# Reviewing nanobody edits against a YbjN domain protein

An arginine stands out on one strand of the target, a YbjN domain-containing protein from Planctomycetota, offering both a positive charge and a long flank to pack against. Around it lie histidines, small hydrophobic patches and acidic loops. The binder is a nanobody (VHH), and numbering runs sequentially along each chain, with no antibody scheme applied.

Target sequence: MAMTFAELVGRIAEIGCDFRASREHNEVVVAVPTTHYIDPHDNEKSLLLHVMLQEEGRMLRICVPEVYAIGEFEHRGAMCEAMLAANWRVRVASYILDESDGEVRVVSDTPLEDGVATSKQLSRTLTLVAWTVDQFDPVIREAGKSGTIDFKAIDEQVRSEAPGPRRRKSRSKRERRELADLIKAAGGVEGLRKLLEDNNL

Starting nanobody: QVQLVESGGGLVQPGGSLRLSCVDSRSTSRIYWMNWYRQAPGKERELVAALNLFGNTNYADSVKGRFTISRDNAKNTVYLQMRDLKPEDTAVYYCNLWKKSDFNNDPWGQGTQVTVSS

Predicted complex (target, then binder):
């Protein structure tokens, strides 16, 4: 049986995040704070993640619209290359460009067919989409402004290993590996809520 | 002070047309749903039309094909174009904008009266 809207709402509620569900609008919106990304429309450090069931519950879409207006940047080619390089580094979320108007979105599309998304799957996907927009923003924005594409700092965070059983604080952590570990530890409602709070998401 | 100003209501004959407008003059917050609701005397308020950031629209069955919601970002204005009006469309029409800064706490405007009389 395809996933129902009521099931989607119940699974998101189990996560414990800040959300707004509307059957009339056929979507759930999740509000998350950001550390780096500033929404140019209201100058706030926050994102709205739009969660939609499409194709009568056979497709799950999580989307952040209007992440960038690429026409506002001098080095559009470098910015697109940076976004493509960010896509290479994540598995669940993708930057996409509408060439007709320059809108950049970040999306995650998951075929469900006769299955359902679990709260753990939703938690992981929501976290990865928000993290992707926030974490890559400085590199992507700089590429658009100056033409310089530099993932070195992010790659060093992802590639660095955790020290012993007790983790060292600060910049020595691999960002990508650390995110994957946090997502695994965030299973269920309480875990995701704590993860979002601890990472300003 | 009221952030939302609805206008364009009035008295019209059956089969007529009206265009409602909604202006948010105070807030620069990101709007992610633009909604028109209506409430007829003795009835509950109902969603009539909605438009989101993706261009998706949603219309009540009773107005589908007759009403069109649209926006003009340059003027920060949301419209409801109503055609082929019927006595059943008589109601107070309310604009309701879902804003990121006021998540789950979006206020209502005063509304604008639409009266369709035979």
């Amino acid at each position: 049986m395809a996933m129902t809207f009521a099931e989607l709402v119940g699974r998101i509620a189990e996560i414990g995040c800040d959300f707004r569900a509307s059957r009339e609008h056929n979507e759930v919106v999740v509000a998350v704070p950001t550390t780096h990304y500033i929404d140019p429309h209201d100058n706030e450090k926050s994102l709205l993640l739009h969660v939609m069931l499409q194709e009568e519950g056979r497709m799950l879409r999580i989307c952040v619209p209007e992440v960038y207006a690429i026409g506002e940047f001098e080095h559009r080619g470098a910015m697109c290359e940076a976004m493509l390089a960010a896509n290479w580094r994540v598995r669940v979320a993708s930057y996409i460009l509408d060439e007709s108007d320059g809108e950049v979105r970040v999306v995650s599309d998951t075929p469900l067919e006769d299955g359902v998304a679990t709260s753990k799957q939703l938690s992981r996907t929501l976290t990865l989409v928000a993290w992707t927009v926030d974490q890559f923003d400085p590199v992507i924005r700089e590429a658009g402004k100056s033409g310089t594409i530099d993932f070195k700092a992010i790659d060093e965070q992802v590639r660095s290993e955790a020290p012993g059983p007790r983790r060292r604080k600060s910049r020595s952590k691999r960002e990508r590996r650390e995110l994957a570990d946090l997502i695994k530890a965030a299973g269920g409602v309480e875990g995701l809520r704590k993860l979002l709070e601890d990472n300003n998401l | 002070q009221v952030q939302l100003v609805e206008s364009g209501g009035g008295l019209v004959q059956p089969g007529g047309s009206l265009r409602l407008s909604c202006v948010d003059s105070r807030s620069t917050s990101r709007i992610y749903w633009m909604n028109w609701y209506r409430q007829a005397p003795g009835k509950e308020r109902e969603l009539v039309a909605a438009l989101n950031l993706f261009g998706n629209t949603n219309y009540a069955d009773s107005v589908k094909g007759r009403f069109t919601i649209s926006r003009d970002n340059a003027k920060n204005t949301v419209y409801l174009q109503m055609r082929d009006l019927k006595p059943e469309d008589t109601a107070v029409y309310y604009c309701n904008l879902w804003k990121k800064s006021d998540f789950n706490n979006d206020p209502w405007g005063q509304g604008t009266q639409v009266t369709v009389s035979s």

Nothing here is measured in a laboratory: every structure is predicted, and every effect is judged from the modelled interface.

At the outset, the nanobody's CDR3 surrounds that arginine, target Arg20, and reaches the acidic loop holding target Asp39 and Asp42. CDR1 spans target His25 to His41, while CDR2 rests near target Pro65. Each step edits the reference, meaning the best design so far.

## Step 1: W33T/D106T

W33T/D106T is predicted to be very harmful. In the reference, CDR1's Trp33 packs against target His25 and Glu27 and hydrogen bonds to the latter, while CDR3's Asp106 forms a salt bridge with target Arg20. Threonine supplies neither a broad ring nor a charge, and the model cannot place the variant reliably. Either edit could be responsible, and both are dropped.

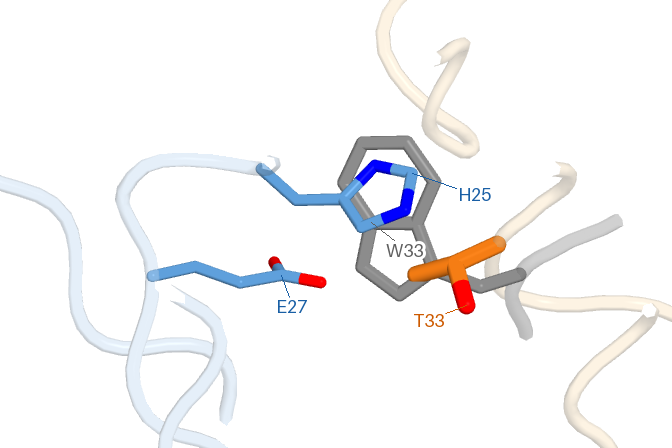
W33T beside target His25 and Glu27, with the old side chain gray, the new one orange and target residues blue. Here and below, any dashes link polar atoms that lie close in one sampled model; the discussion ignores those that don't recur across predictions.

## Step 2: R30S

With R30S, predicted affinity rises. CDR1's Arg30 makes salt bridges with target Asp39 and Glu66 and hydrogen bonds to target His41 and the Pro65 backbone. Serine retains only a hydrogen bond to Glu66. However, the pose shifts: binder Trp33 gains packing on target Arg20, Ser22 and Val29, while binder Tyr32 loses its hold on Arg20 and Val29. The shorter side chain may let the loop seat better. This design becomes the reference.

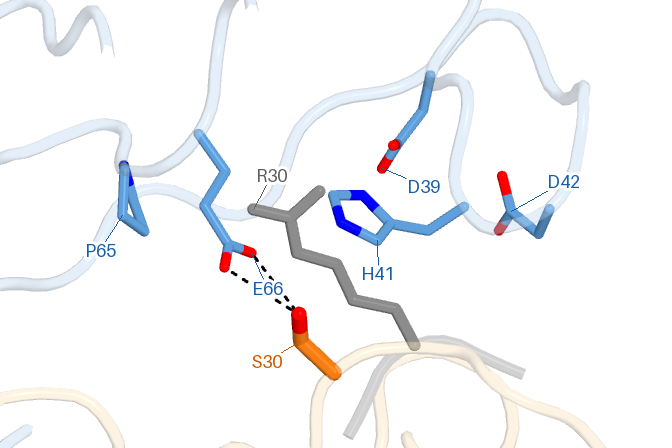
R30S with target Asp39, His41, Pro65 and Glu66.

## Step 3: L53Y/F103Y

The modelled interface improves with L53Y/F103Y. In CDR2, Leu53 touches only target Pro65, whereas tyrosine also covers target Glu66 and hydrogen bonds to target Glu103. In CDR3, Tyr103 preserves most of the phenylalanine's packing and adds hydrogen bonds to target Asp18 and the backbone of Asp18 and Phe19. A ring tipped with a hydroxyl plausibly suits both partly polar sites, though the credit cannot be divided. Both edits carry forward.

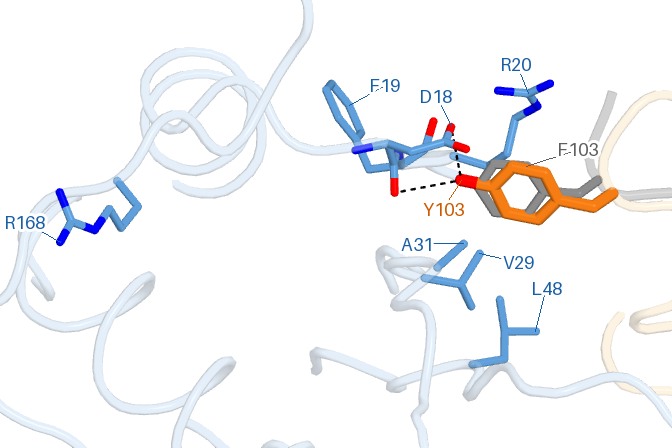
F103Y among target Asp18, Phe19, Arg20, Val29, Ala31 and Leu48.

## Step 4: N105S

N105S is predicted to be harmless, with no clear benefit. CDR3's Asn105 has no consistent partner on the target, and serine merely grazes target Arg20. An exchange of small polar residues at the margin probably matters little, and the reference stands.

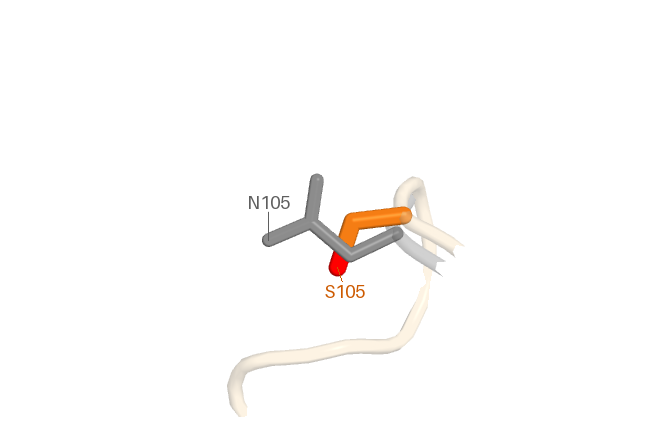
N105S, with no target residue near enough to draw.

## Step 5: Y32M/N104Q

Predicted affinity falls sharply with Y32M/N104Q. CDR1's Tyr32 hydrogen bonds to target His41 and packs on target Leu48 and His50, of which methionine keeps only Leu48. In CDR3, the longer Gln104 loses asparagine's hydrogen bond to target Arg20. The missing ring, the missing bond or both may be the cause. Neither edit is kept.

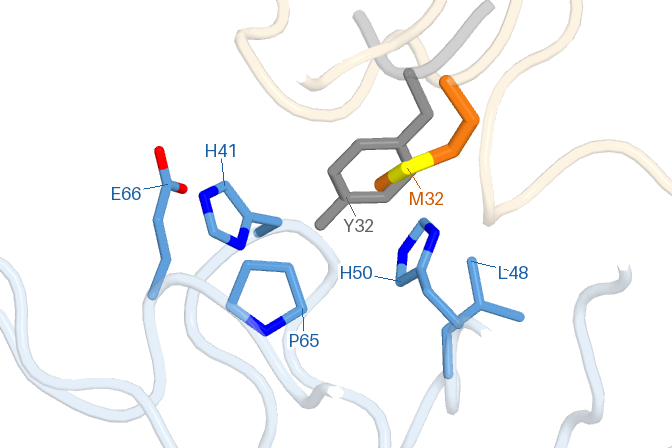
Y32M near target His41, Leu48 and His50.

## Step 6: Y32W/F54W

Y32W/F54W is predicted to boost binding. Binder Trp32 gives up the tyrosine's hydrogen bond and its contact with target Leu48, lying instead against target His41, His50 and Pro65. CDR2's Trp54 keeps the phenylalanine's packing on target His50, Met52, Cys63, Pro65 and Arg105, and adds a hydrogen bond to target Glu27. Larger rings may fill this region well enough to offset hydrogen bonds lost elsewhere. The pair enters the reference, with neither edit tested alone.

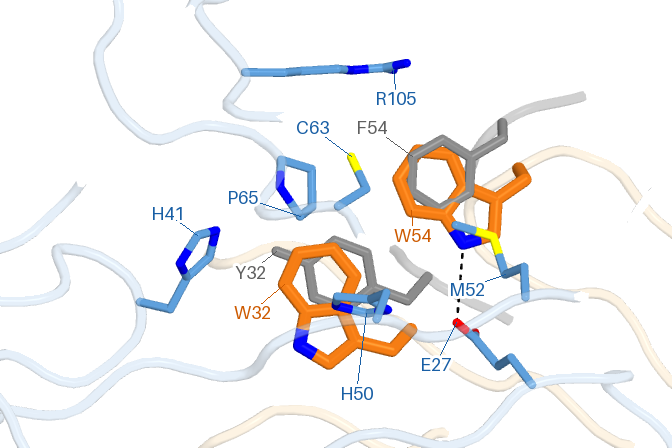
Y32W/F54W against target Glu27, His41, His50, Met52, Cys63, Pro65 and Arg105.

## Step 7: S30F

S30F makes the nanobody far less likely to bind, by the model. Phenylalanine trades binder Ser30's hydrogen bond to target Glu66 for packing on target His41. The pose moves, and binder Met34 and Ala50 lose contact with target His25. Since serine also outperforms arginine here, bulk at this position seems to disturb the seating. Serine stays.

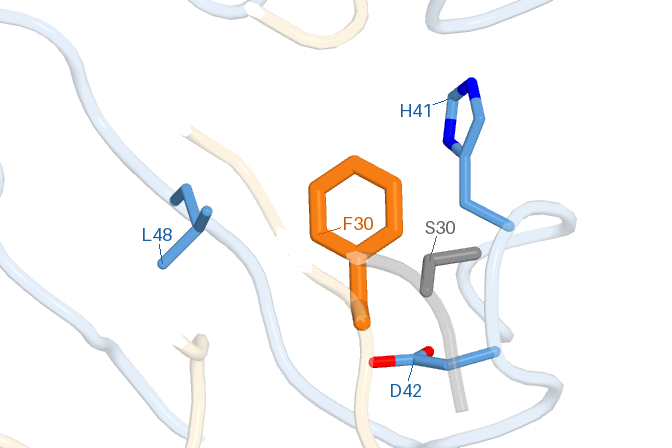
S30F near target His41, Asp42 and Leu48, with the old binder laid onto the new pose.

## Step 8: W54D

The modelled interface deteriorates with W54D. Aspartate forms a salt bridge with target Arg105 but surrenders binder Trp54's packing across target His50, Met52, Cys63 and Pro65, along with its bond to target Glu27. The charge pair apparently cannot repay the loss of cover on this largely nonpolar patch, so the reference keeps tryptophan.

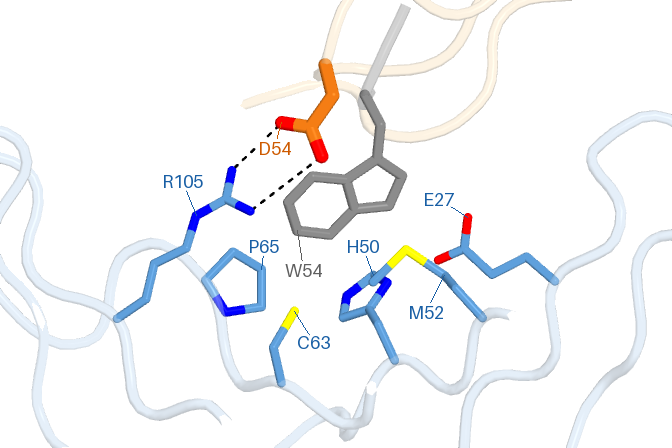
W54D with target Glu27, His50, Met52, Cys63, Pro65 and Arg105.

## Step 9: N52T

N52T is predicted to diminish binding greatly. CDR2's Asn52 packs on target His25 and hydrogen bonds to its backbone, while threonine only packs. Some contacts of binder Lys100 and Tyr103 also disappear. Threonine's short, branched side chain may fit poorly, but the contacts do not fully explain so large a drop. The edit is discarded.

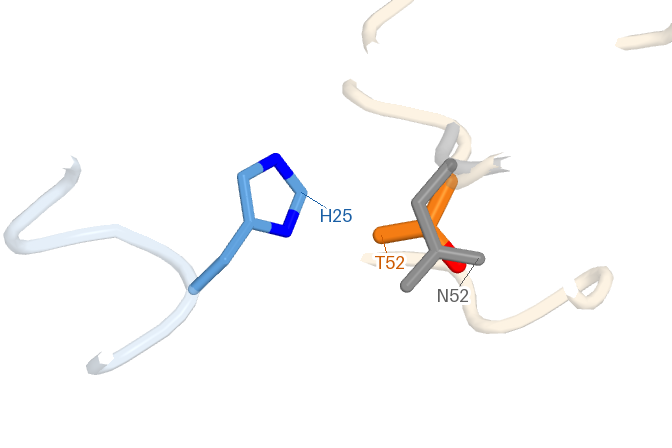
N52T beside target His25, with the old binder laid onto the new pose.

## Step 10: N58H/Y103V

For N58H/Y103V, predicted affinity drops steeply. CDR2's Asn58 only brushes target Arg23 and Glu24, whereas binder Tyr103 packs and hydrogen bonds extensively around target Asp18 and Arg20. The variant has no dependable pose. Losing the tyrosine ring is the likelier cause, although the histidine cannot be cleared. The reference is unchanged.

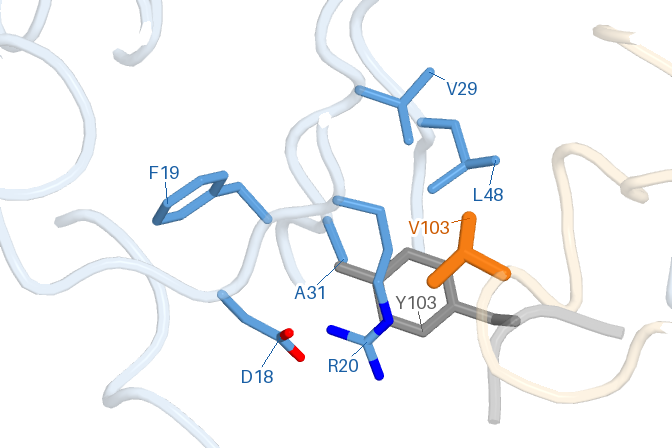
Y103V near target Asp18, Phe19, Arg20, Ala31 and Leu48, with the variant laid onto the earlier design's pose.

## Step 11: W98I

W98I is predicted to be strongly harmful. CDR3's Trp98 rests on target Val29 and Leu48, but isoleucine leaves both and makes only glancing contact with target Arg20. Binder Asn104 also loses its bond to Arg20, although binder Asp106 gains a salt bridge there. Hydrophobicity alone seems insufficient without the reach of the indole ring, and tryptophan remains.

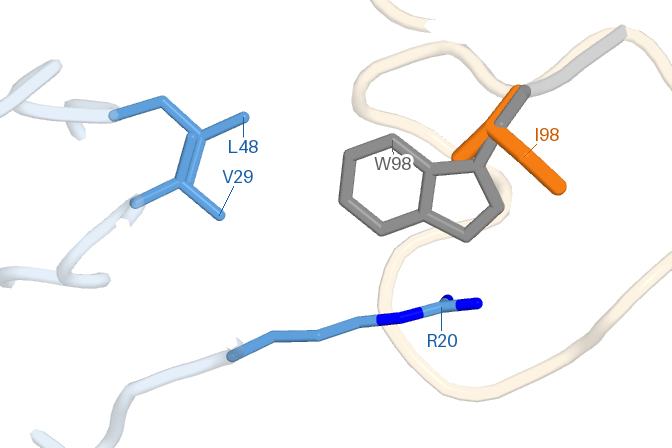
W98I with target Arg20, Val29 and Leu48.

## Step 12: N104E

Predicted affinity holds about level with N104E. Glutamate turns binder Asn104's hydrogen bond to target Arg20 into a salt bridge, but also brings a negative charge close to target Asp18. The attraction and repulsion may cancel. The reference retains asparagine.

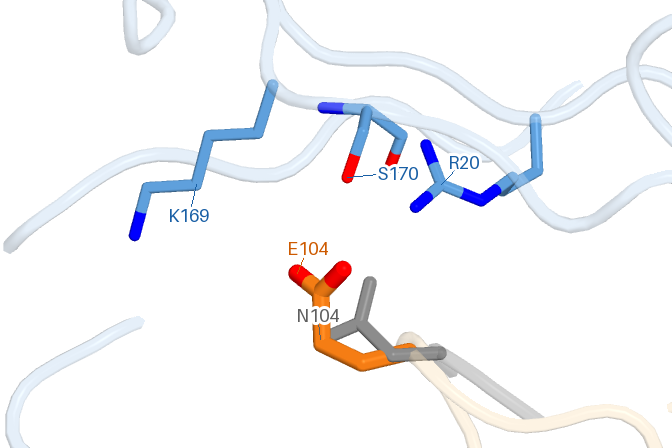
N104E near target Arg20, Lys169 and Ser170.

## Step 13: W98L/D106G

With W98L/D106G, the modelled interface deteriorates severely. The edits remove binder Trp98's ring from target Val29 and Leu48, and binder Asp106's salt bridge, which in this reference is with target Arg174. No convincing pose emerges. The result echoes W98I, though glycine's lack of charge and added flexibility may contribute. Both edits are set aside.

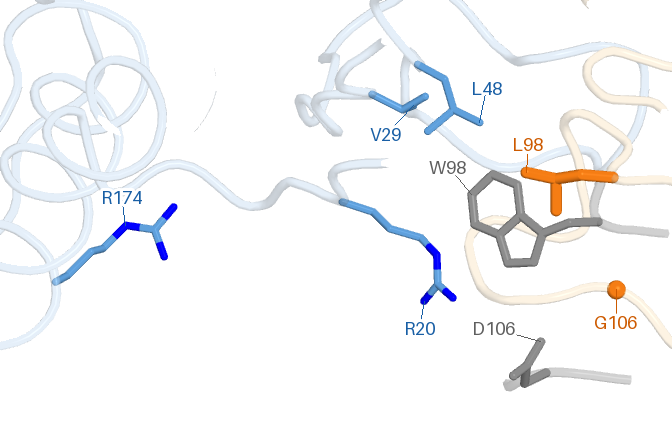
W98L/D106G with target Arg20, Val29, Leu48 and Arg174.

## Step 14: K100Y

By the model, K100Y leaves the nanobody much less likely to bind. CDR3's Lys100 forms salt bridges with target Asp39 and Asp42, hydrogen bonds to target Ser46 and packs along target His41, Leu47 and Leu48. With tyrosine, the model finds no trustworthy placement. A bulky neutral ring presumably cannot replace a slender cation in this acidic loop, so lysine stays.

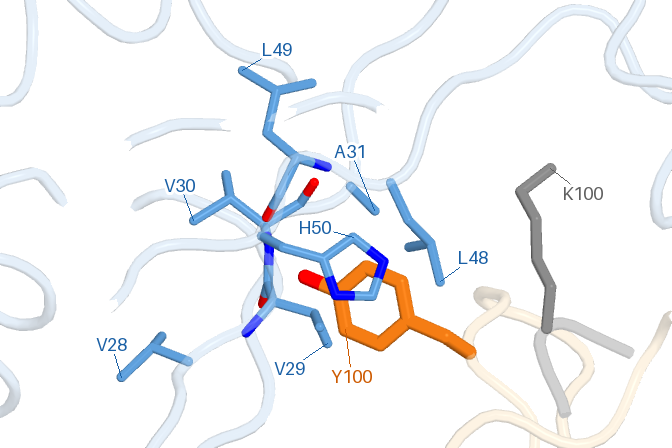
K100Y near target Val29, Ala31, Leu48 and His50, with the variant laid onto the earlier design's pose.

## Step 15: Y53E

Y53E is predicted to diminish binding. Binder Tyr53 packs on target Pro65 and Glu66 and hydrogen bonds to target Glu66 and Glu103. Glutamate exchanges all this for a hydrogen bond to target His50 and sits close to target Glu27. Lost packing and charge repulsion probably both count, and the edit is not adopted.

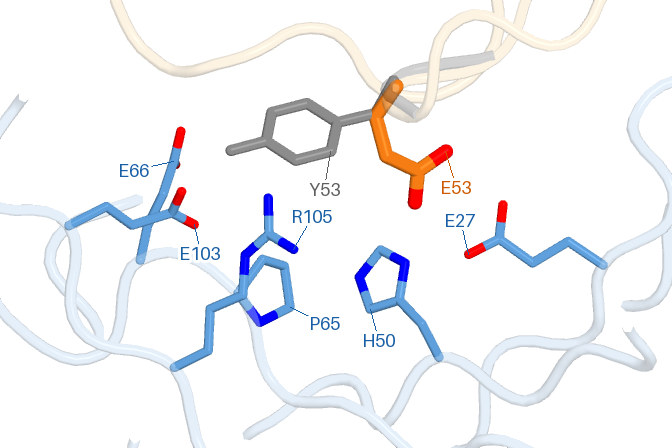
Y53E among target Glu27, His50, Pro65, Glu66 and Glu103.

## Step 16: N52S/K100H

Predicted affinity falls with N52S/K100H. Binder Ser52, like threonine earlier, touches target His25 without bonding to its backbone. Binder His100 hydrogen bonds to target Asp39 and keeps some packing, but loses lysine's salt bridges. The decline is milder than with N52T or K100Y, perhaps because these replacements fit more easily, though their separate effects are unknown. The reference stands.

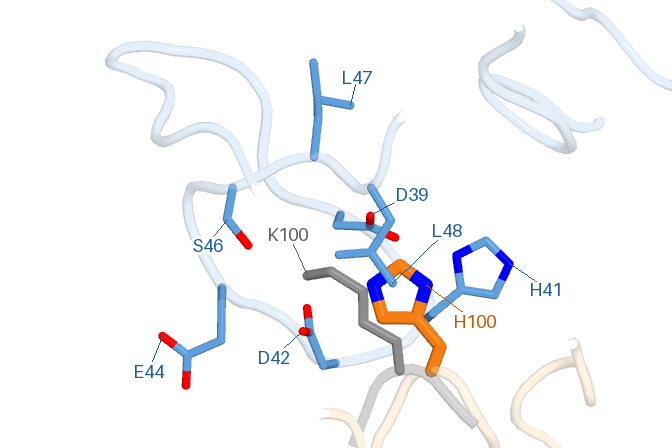
K100H with target Asp39, His41, Asp42, Ser46 and Leu48.

## What the target wants from a binder

The best design comes from step 6 and carries R30S/Y32W/L53Y/F54W/F103Y. Its interface is confidently modelled, and it is predicted to bind far better than the starting nanobody.

Final nanobody: QVQLVESGGGLVQPGGSLRLSCVDSRSTSSIWWMNWYRQAPGKERELVAALNYWGNTNYADSVKGRFTISRDNAKNTVYLQMRDLKPEDTAVYYCNLWKKSDYNNDPWGQGTQVTVSS

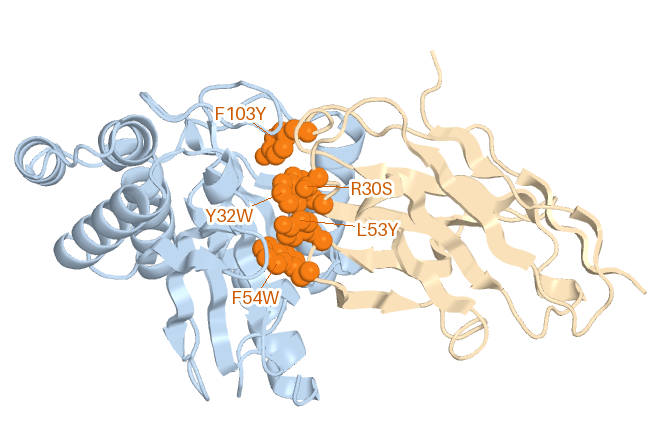
The whole final complex, with the target pale blue, the binder pale orange and side chains that differ from the start as orange spheres.

The predictions favor broad aromatic coverage with polar groups at its edges. Single edits support binder Trp98 on target Val29 and Leu48, Trp54 over the patch around target Met52, and Tyr53 beside target Pro65 and Glu66. Binder Trp32, Trp33 and Tyr103 also make extensive contacts, but their evidence comes only from paired edits, as does that for Asp106.

Among the binder's polar positions, the model prefers lysine at 100 for target Asp39 and Asp42, asparagine at 52 for the target His25 backbone, and a small serine at 30. Binder position 104 tolerates glutamate and 105 tolerates serine, without predicted gain.

The predictions argue against bulk at binder position 30, acids at 53 or 54, smaller aliphatic residues at 98 and loss of the positive charge at 100. On this surface, a salt bridge is not expected to make up for lost aromatic packing.